Scientist: The target is an ABM domain-containing protein from Gammaproteobacteria: MIIVHGTFPIRSEVRDDAISLMREMVMASRSEHGCVSYEFYVGLTDPNTLLLFQEWESVEALQGHYETDHMEDFLKALPEVLDGEISTRRYEVCSSQDDELDEEDDLMAPPSTPERKDRIIH

The starting binder is a nanobody: QVQLQESGGGLVQPGGSLRLSCAASGSISEHTLLGWYRQAPGKQREPVAISFTDDSTWYAEPVKGRFTISRDNAQNKVYLQMNSLKPEDTAVYYCWLHDLLRADGSWGQGTQVTVSS

Predicted complex (target, then binder):
């Protein structure tokens, strides 16, 4: 699963237009194959910075999202409503199954030998 | 993360031309937005020109008809041709990249453009 979030600073004088653009983008994106969730949120202390939060089943689903006609329309409209640069970040959700396979438990398994980082050439 | 390096800035007289170049250290793809921003002394950094993923372009109003962005994906380069330069175009110009698929972006170090008689 892929998580993407980002911040969108919008110009206050065109806030209603920006919100309408983003609402249309949400509705179109939620209809895409492999979209788990997609929404813009208003910041409580800065209502002109919007947070996009999106979840996709796979990288292929996310790649398909960026190739849609509604994505192109969205991107071309952004410069007219933004008040700064967008900032985004992608996270790939790893299975926790490896942790379970490694876990001997809980945790506090005693070390098999003392750690001597400072002495090894350490 | 892709590293960007600008070149081609300098001092030019009003009405002159400059061509800025930006070299990217990694691959530019069909999911990559490319652009130029500028920052004049005492002002916020502002977008100047953007090349979208379908090769269409956007220009800020003060530069429309004078500036042209272009890209060469095969050579990992983006350019800004600046014609009919005015003193108000004086700024540090930054190459900008945003990869939609990786969801990250990069800035160049900036190149100074000074338009003065």
């Amino acid at each position: 699963m892929i998580i993407v979030h980002g911040t969108f600073p919008i110009r206050s004088e065109v806030r209603d237009d920006a919100i309408s653009l983003m609402r249309e983008m949400v509705m179109a994106s939620r209809s895409e194959h492999g979209c788990v969730s997609y929404e813009f949120y208003v910041g409580l202390t800065d209502p002109n910075t919007l947070l996009l939060f999106q979840e996709w089943e796979s990288v292929e689903a996310l790649q398909g999202h960026y190739e849609t006609d509604h994505m192109e329309d969205f991107l071309k409209a952004l410069p007219e409503v933004l008040d700064g640069e967008i900032s985004t970040r992608r996270y790939e959700v790893c299975s926790s199954q490896d942790d379970e396979l490694d876990e001997e438990d809980d945790l506090m398994a005693p070390p098999s030998t003392p750690e001597r980082k400072d002495r090894i050439i350490h | 993360q892709v590293q960007l390096q600008e070149s081609g800035g300098g001092l030019v007289q009003p009405g002159g031309s400059l061509r800025l170049s930006c070299a990217a250290s990694g691959s530019i793809s069909e999911h990559t937005l490319l652009g130029w921003y500028r920052q004049a002394p005492g002002k916020q950094r502002e977008p100047v020109a953007i090349s979208f993923t379908d090769d269409s372009t956007w220009y800020a109003e003060p530069v429309k008809g004078r500036f042209t962005i272009s890209r060469d994906n095969a050579q990992n380069k983006v350019y800004l041709q600046m014609n009919s330069l005015k003193p108000e175009d004086t700024a540090v110009y930054y190459c900008w990249l945003h990869d939609l698929l990786r969801a990250d972006g990069s800035w160049g170090q900036g190149t100074q453009v000074t338009v003065s008689s």

How does it sit?

Colleague: Its CDR1 and CDR2 loops lie against the target's helices, from Q63 to E80, while CDR3 spans from helical L62 and Y66 to the strand at T88 to R90. Numbering is sequential along each chain, not by an antibody scheme. Every structure and binding effect here is computed, not measured.

Scientist: What about W58G+H98L+A103S? Binder W58 touches target P79 and E80, while H98 and A103 both hydrogen-bond to target T88.

Colleague: The mutant is predicted to bind far worse, with no reliable pose. Changing both patches together may remove too much support.

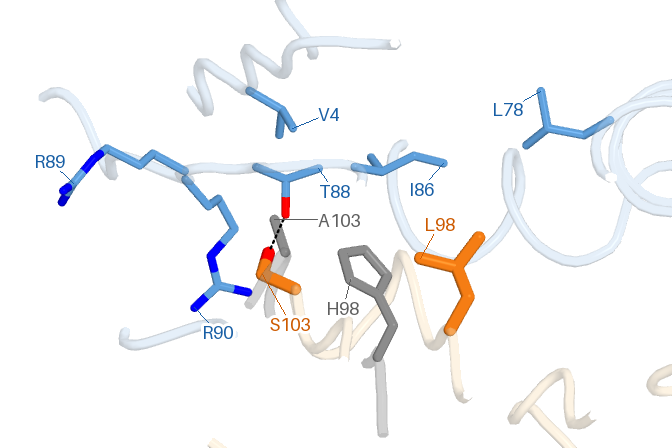
A103S and H98L near target I86, T88 and R90, with old side chains gray, new ones orange and target residues blue. Only one of the repeated predictions is pictured each time, with dashes for its possible hydrogen bonds; the text goes by what most predictions agree on, which may be fewer bonds.

Scientist: And L33Q+R102Y? Binder L33 rests on target L75, and R102 grazes target R90.

Colleague: It underperforms badly in silico, and its placement is uncertain. Polar glutamine may be a poor partner for leucine, though the tyrosine could also be responsible.

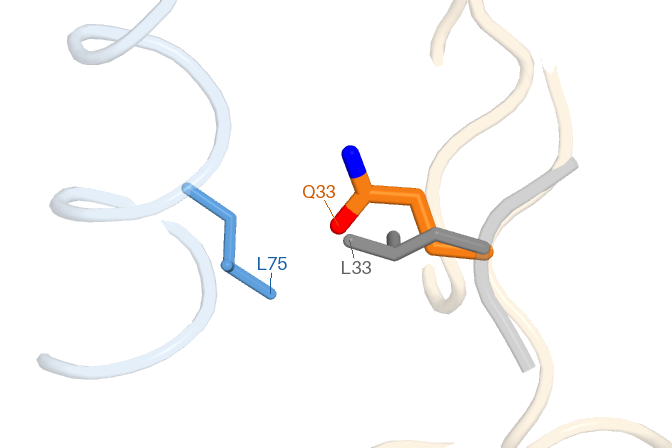
L33Q laid onto the earlier pose, beside target L75.

Scientist: In T53E+S56G+L101D, binder T53 and S56 only brush target L75 and K76. L101 meets target L62 and Q63, with a backbone hydrogen bond to R90.

Colleague: That is predicted to be very harmful, and no dependable pose emerges. Burying a charged aspartate in place of leucine is a plausible cause.

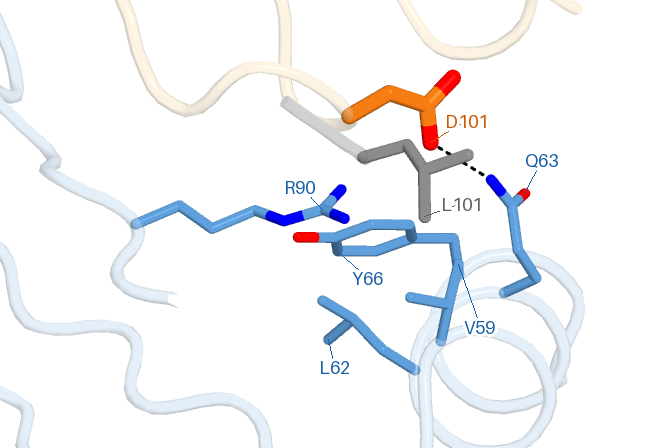
L101D near target L62, Q63, Y66 and R90.

Scientist: What does T53K+L100M do? Besides T53's light touch on target L75, it alters L100, which lies against target Y66 and hydrogen-bonds to it through the backbone.

Colleague: It is predicted to be harmless but no gain, so the starting design stays. K53 finds no lasting partner. M100 keeps both interactions and reaches target L75, suggesting that a flexible hydrophobic chain fits, although some contacts elsewhere disappear.

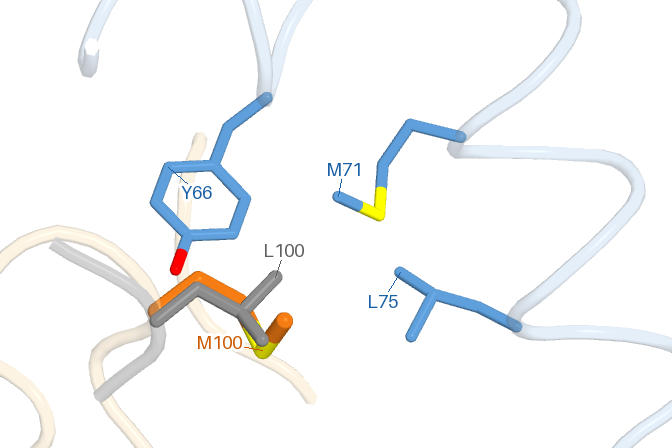
L100M near target Y66, M71 and L75.

Scientist: How about S56V+W58G+A103S? Binder S56 skims target K76, W58 engages target P79 and E80, and A103 lies along the target strand.

Colleague: It is predicted to bind far better and becomes the best design so far. V56 packs against target E72 and K76, and S103 keeps a hydrogen bond to target T88. The pose shifts: framework P47 meets target L82, framework K64 forms a salt bridge with target E80, and binder D54 no longer crowds the similarly charged target E72. Removing tryptophan may allow this, but W58G+A103S also appears in the first mutant, so context matters.

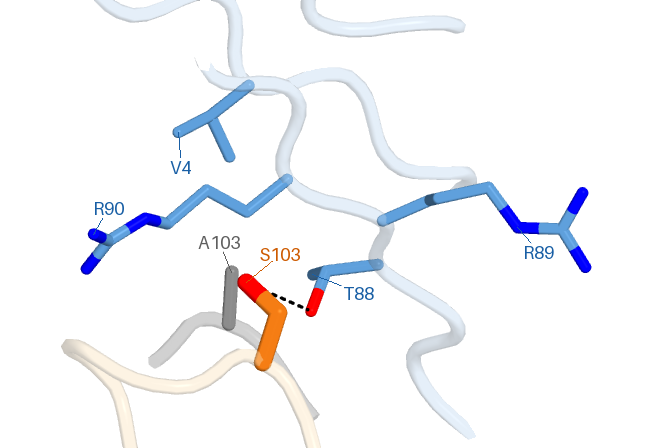
A103S near target T88, R89 and R90.

Scientist: From that design, what about Y59H+L100N? Binder Y59 lightly touches target K76, P79 and E80, and L100 still holds target Y66.

Colleague: Predicted binding is much weaker, with no trustworthy pose. Small, polar asparagine probably covers the aromatic ring poorly.

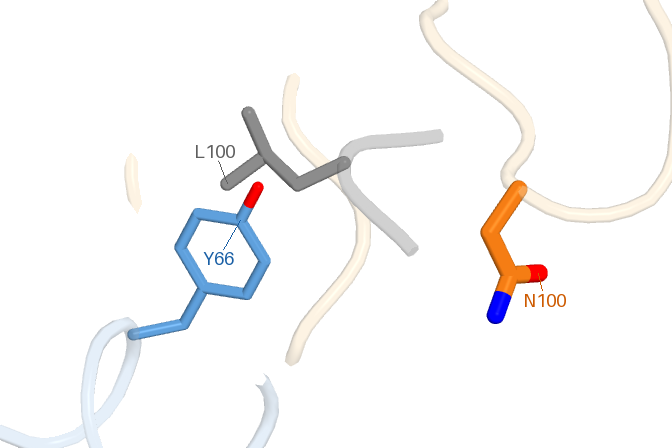
L100N laid onto the earlier pose, beside target Y66.

Scientist: Take F52L+T57W+L100A. Binder F52 sits on target L75, T57 grazes target K76, and L100 is on target Y66.

Colleague: This mutant underperforms by a wide margin in silico. L52 reaches target Y66 and L75, and W57 adds little. A100 still touches Y66 but loses the backbone bond, and binder S103 lets go of target T88. Alanine may be too small to steady CDR3.

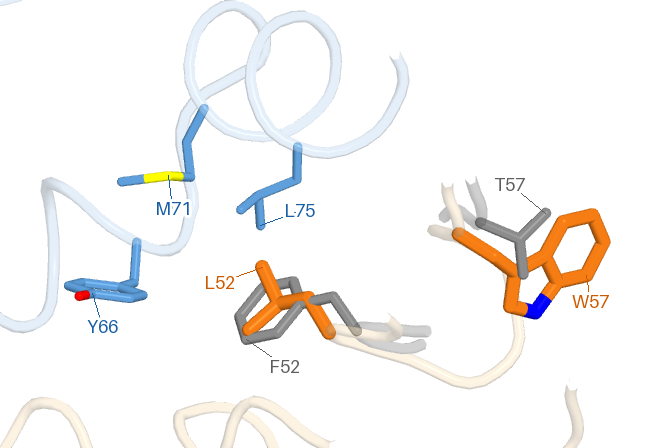
F52L and T57W with target Y66, M71 and L75.

Scientist: And H31N+L101K? Binder H31 now just brushes target Q63, Y66 and E67, while L101 nestles against target L62, Q63 and Y66.

Colleague: It is predicted to bind far more weakly. The pose moves, neither new residue keeps a stable contact, and L100 loses its bond to target Y66. With aspartate earlier, this suggests that position 101 suits neither charge.

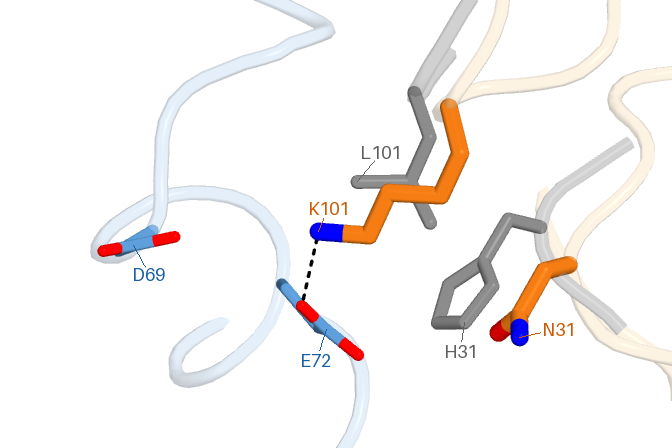
L101K and H31N near target D69 and E72, with the old binder laid onto the new pose.

Scientist: What happens with I50R+R102Y? Binder I50 packs against target P79, and R102 hardly touches target R90.

Colleague: The pair is predicted to be strongly harmful. Y102 stays peripheral, while R50 moves to target L82 in a shifted pose that separates L33 from target L75 and P47 from L82. Arginine likely disturbs this nonpolar patch, though both mutants carrying R102Y fare badly.

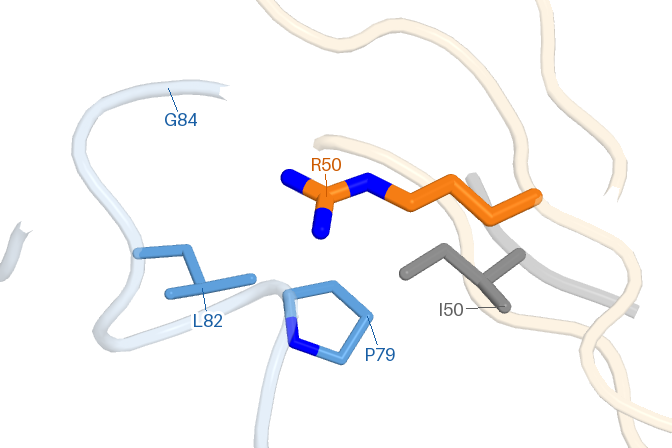
I50R near target P79, L82 and G84.

Scientist: Consider F52Y+G58S. Binder F52 rests on target L75, and G58 is only just within reach of target K76 and P79.

Colleague: It is predicted to bind much worse. Y52 moves to target L78 and P79, S58 also meets P79, and the displaced binder loses the packing of L33, P47 and I50. A snug surface may leave no room for the added hydroxyl groups.

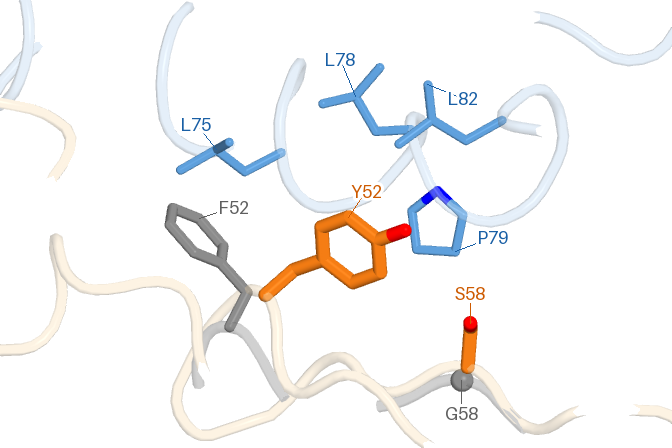
F52Y and G58S near target L75, L78, P79 and L82, with the old binder laid onto the new pose.

Scientist: What about H31Y+H98L? Binder H31 skims target Q63, Y66 and E67, and H98 hydrogen-bonds to target T88.

Colleague: This mutant outperforms the best design so far in silico and replaces it. Y31 packs against all three helix residues and hydrogen-bonds to target E67, while L98 gives up its bond and only grazes target I86 and T88. Tyrosine's larger ring and hydroxyl probably explain the gain, though the swaps are not separated.

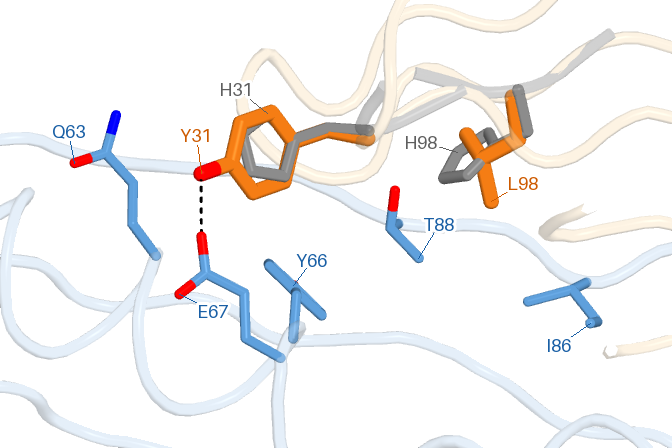
H31Y and H98L near target Q63, Y66, E67, I86 and T88.

Scientist: And F52L+G105D? Binder F52 contacts target L75, whereas G105 has no regular partner.

Colleague: It is predicted to bind more tightly, so both swaps carry forward. L52 keeps target L75, and D105 brushes target I86. The contacts don't explain the gain, especially as binder E61 now approaches target E80, another acid. The earlier mutant with F52L may have suffered from its other swaps.

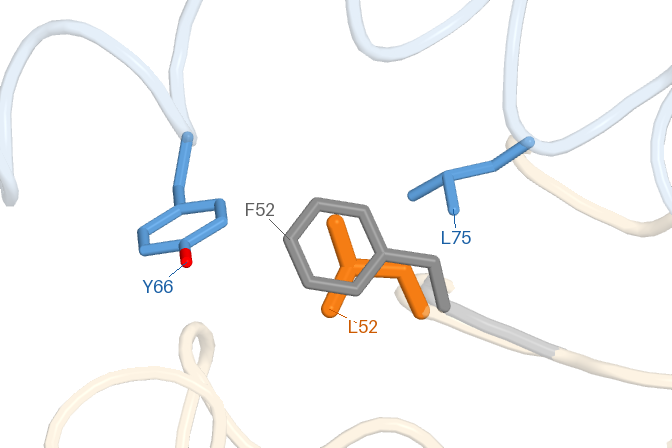
F52L near target Y66 and L75.

Scientist: How does Y59G+L101V fare? Binder Y59 skims target K76, P79 and E80, and L101 holds target L62, Q63, Y66 and R90.

Colleague: Predicted binding is far worse. G59 makes no consistent contact, and V101 retains only a faint touch on target R90. Valine is hydrophobic but seems too short to bridge helix and strand.

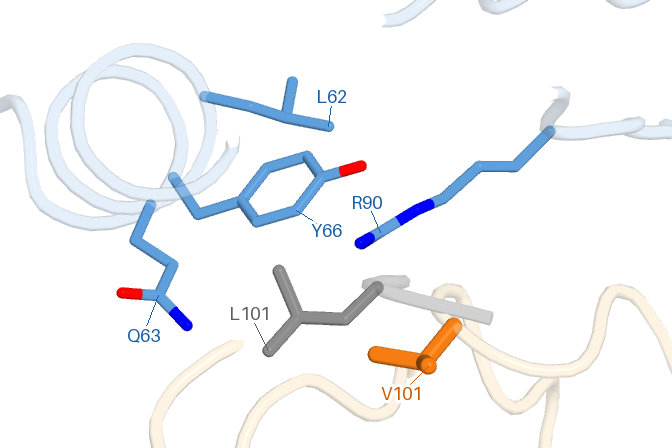
L101V near target L62, Q63, Y66 and R90.

Scientist: What of V56T+S103A? Binder V56 now sits on target E72 and L75, and S103 along target T88 to R90.

Colleague: It is predicted to be neutral and is not kept. Threonine, shaped like valine, preserves the packing, and A103 covers the same strand with a backbone bond to target T88. Neither position seems fussy about a hydroxyl, so serine probably doesn't account for the earlier large gain.

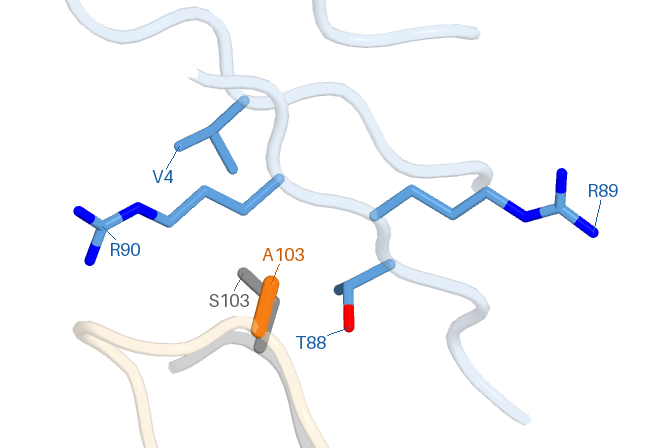
S103A near target T88, R89 and R90.

Scientist: And Y31G+L98Y+L101I? Binder Y31 covers target Q63, Y66 and E67, L98 grazes target T88, and L101 bridges the target's helix and strand.

Colleague: It underperforms in silico. Y98 gains a hydrogen bond to target T88, but G31 loses the helix and S103 leaves the strand. I101 keeps the backbone bond to target R90 yet misses L62. The lost packing appears to outweigh the new bond.

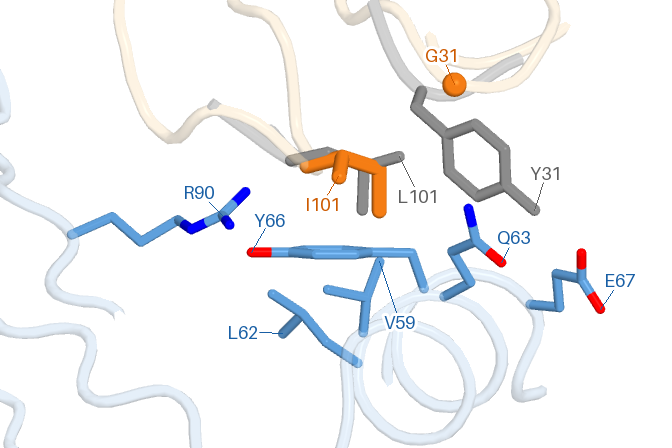
L101I and Y31G near target L62, Q63, Y66, E67 and R90.

Scientist: What about D55Q+L100Y? Binder D55 brushes target K76, and L100 has its packing and backbone bond with target Y66.

Colleague: The combination is predicted to be very harmful. Q55 remains marginal. Y100 touches target Y66 without the bond, and Y31 loses target Y66 and E67, suggesting that the bulky ring crowds its neighbor.

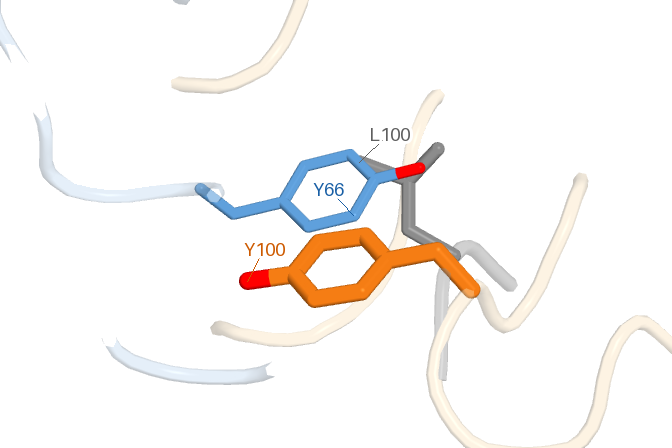
L100Y beside target Y66.

Scientist: Which design comes out best overall?

Colleague: The one with H31Y+F52L+S56V+W58G+H98L+A103S+G105D. It has a confidently modelled interface and is predicted to bind far better than the start.

Its sequence is: QVQLQESGGGLVQPGGSLRLSCAASGSISEYTLLGWYRQAPGKQREPVAISLTDDVTGYAEPVKGRFTISRDNAQNKVYLQMNSLKPEDTAVYYCWLLDLLRSDDSWGQGTQVTVSS

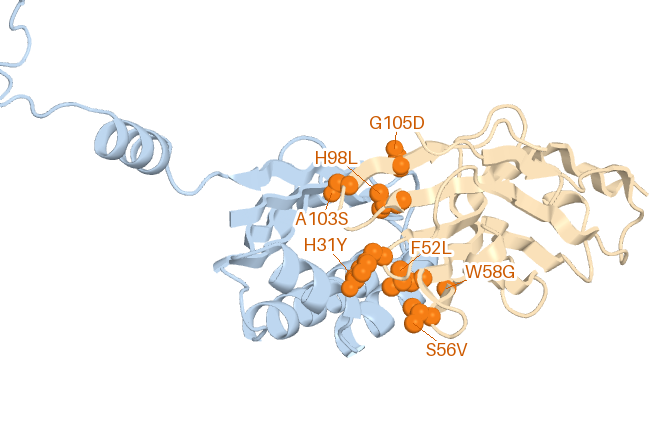
The final complex, with the target pale blue, the binder pale orange and side chains that differ from the start as orange spheres.

Scientist: So what does this target want from a binder?

Colleague: The predictions favor hydrophobic coverage of its helices, supported by backbone hydrogen bonds. Binder position 101 does best with leucine, spanning target L62, Q63 and Y66 while bonding to R90. Position 100 suits leucine or methionine against target Y66, and position 31 suits tyrosine reaching target E67.

Binder L33, I50, L52 and valine or threonine at 56 cover the patch around target L75, with glycine at 58 alongside. Serine or alanine at 103 fits the target strand. In the framework, P47 meets target L82, while K64 and R45 pair with target E80 and E85.

Since the swaps come in groups, individual effects remain inferences. Still, the predictions argue against charge or a shorter chain at 101, a small or aromatic residue at 100, and polar replacements at 33, 50 and 52.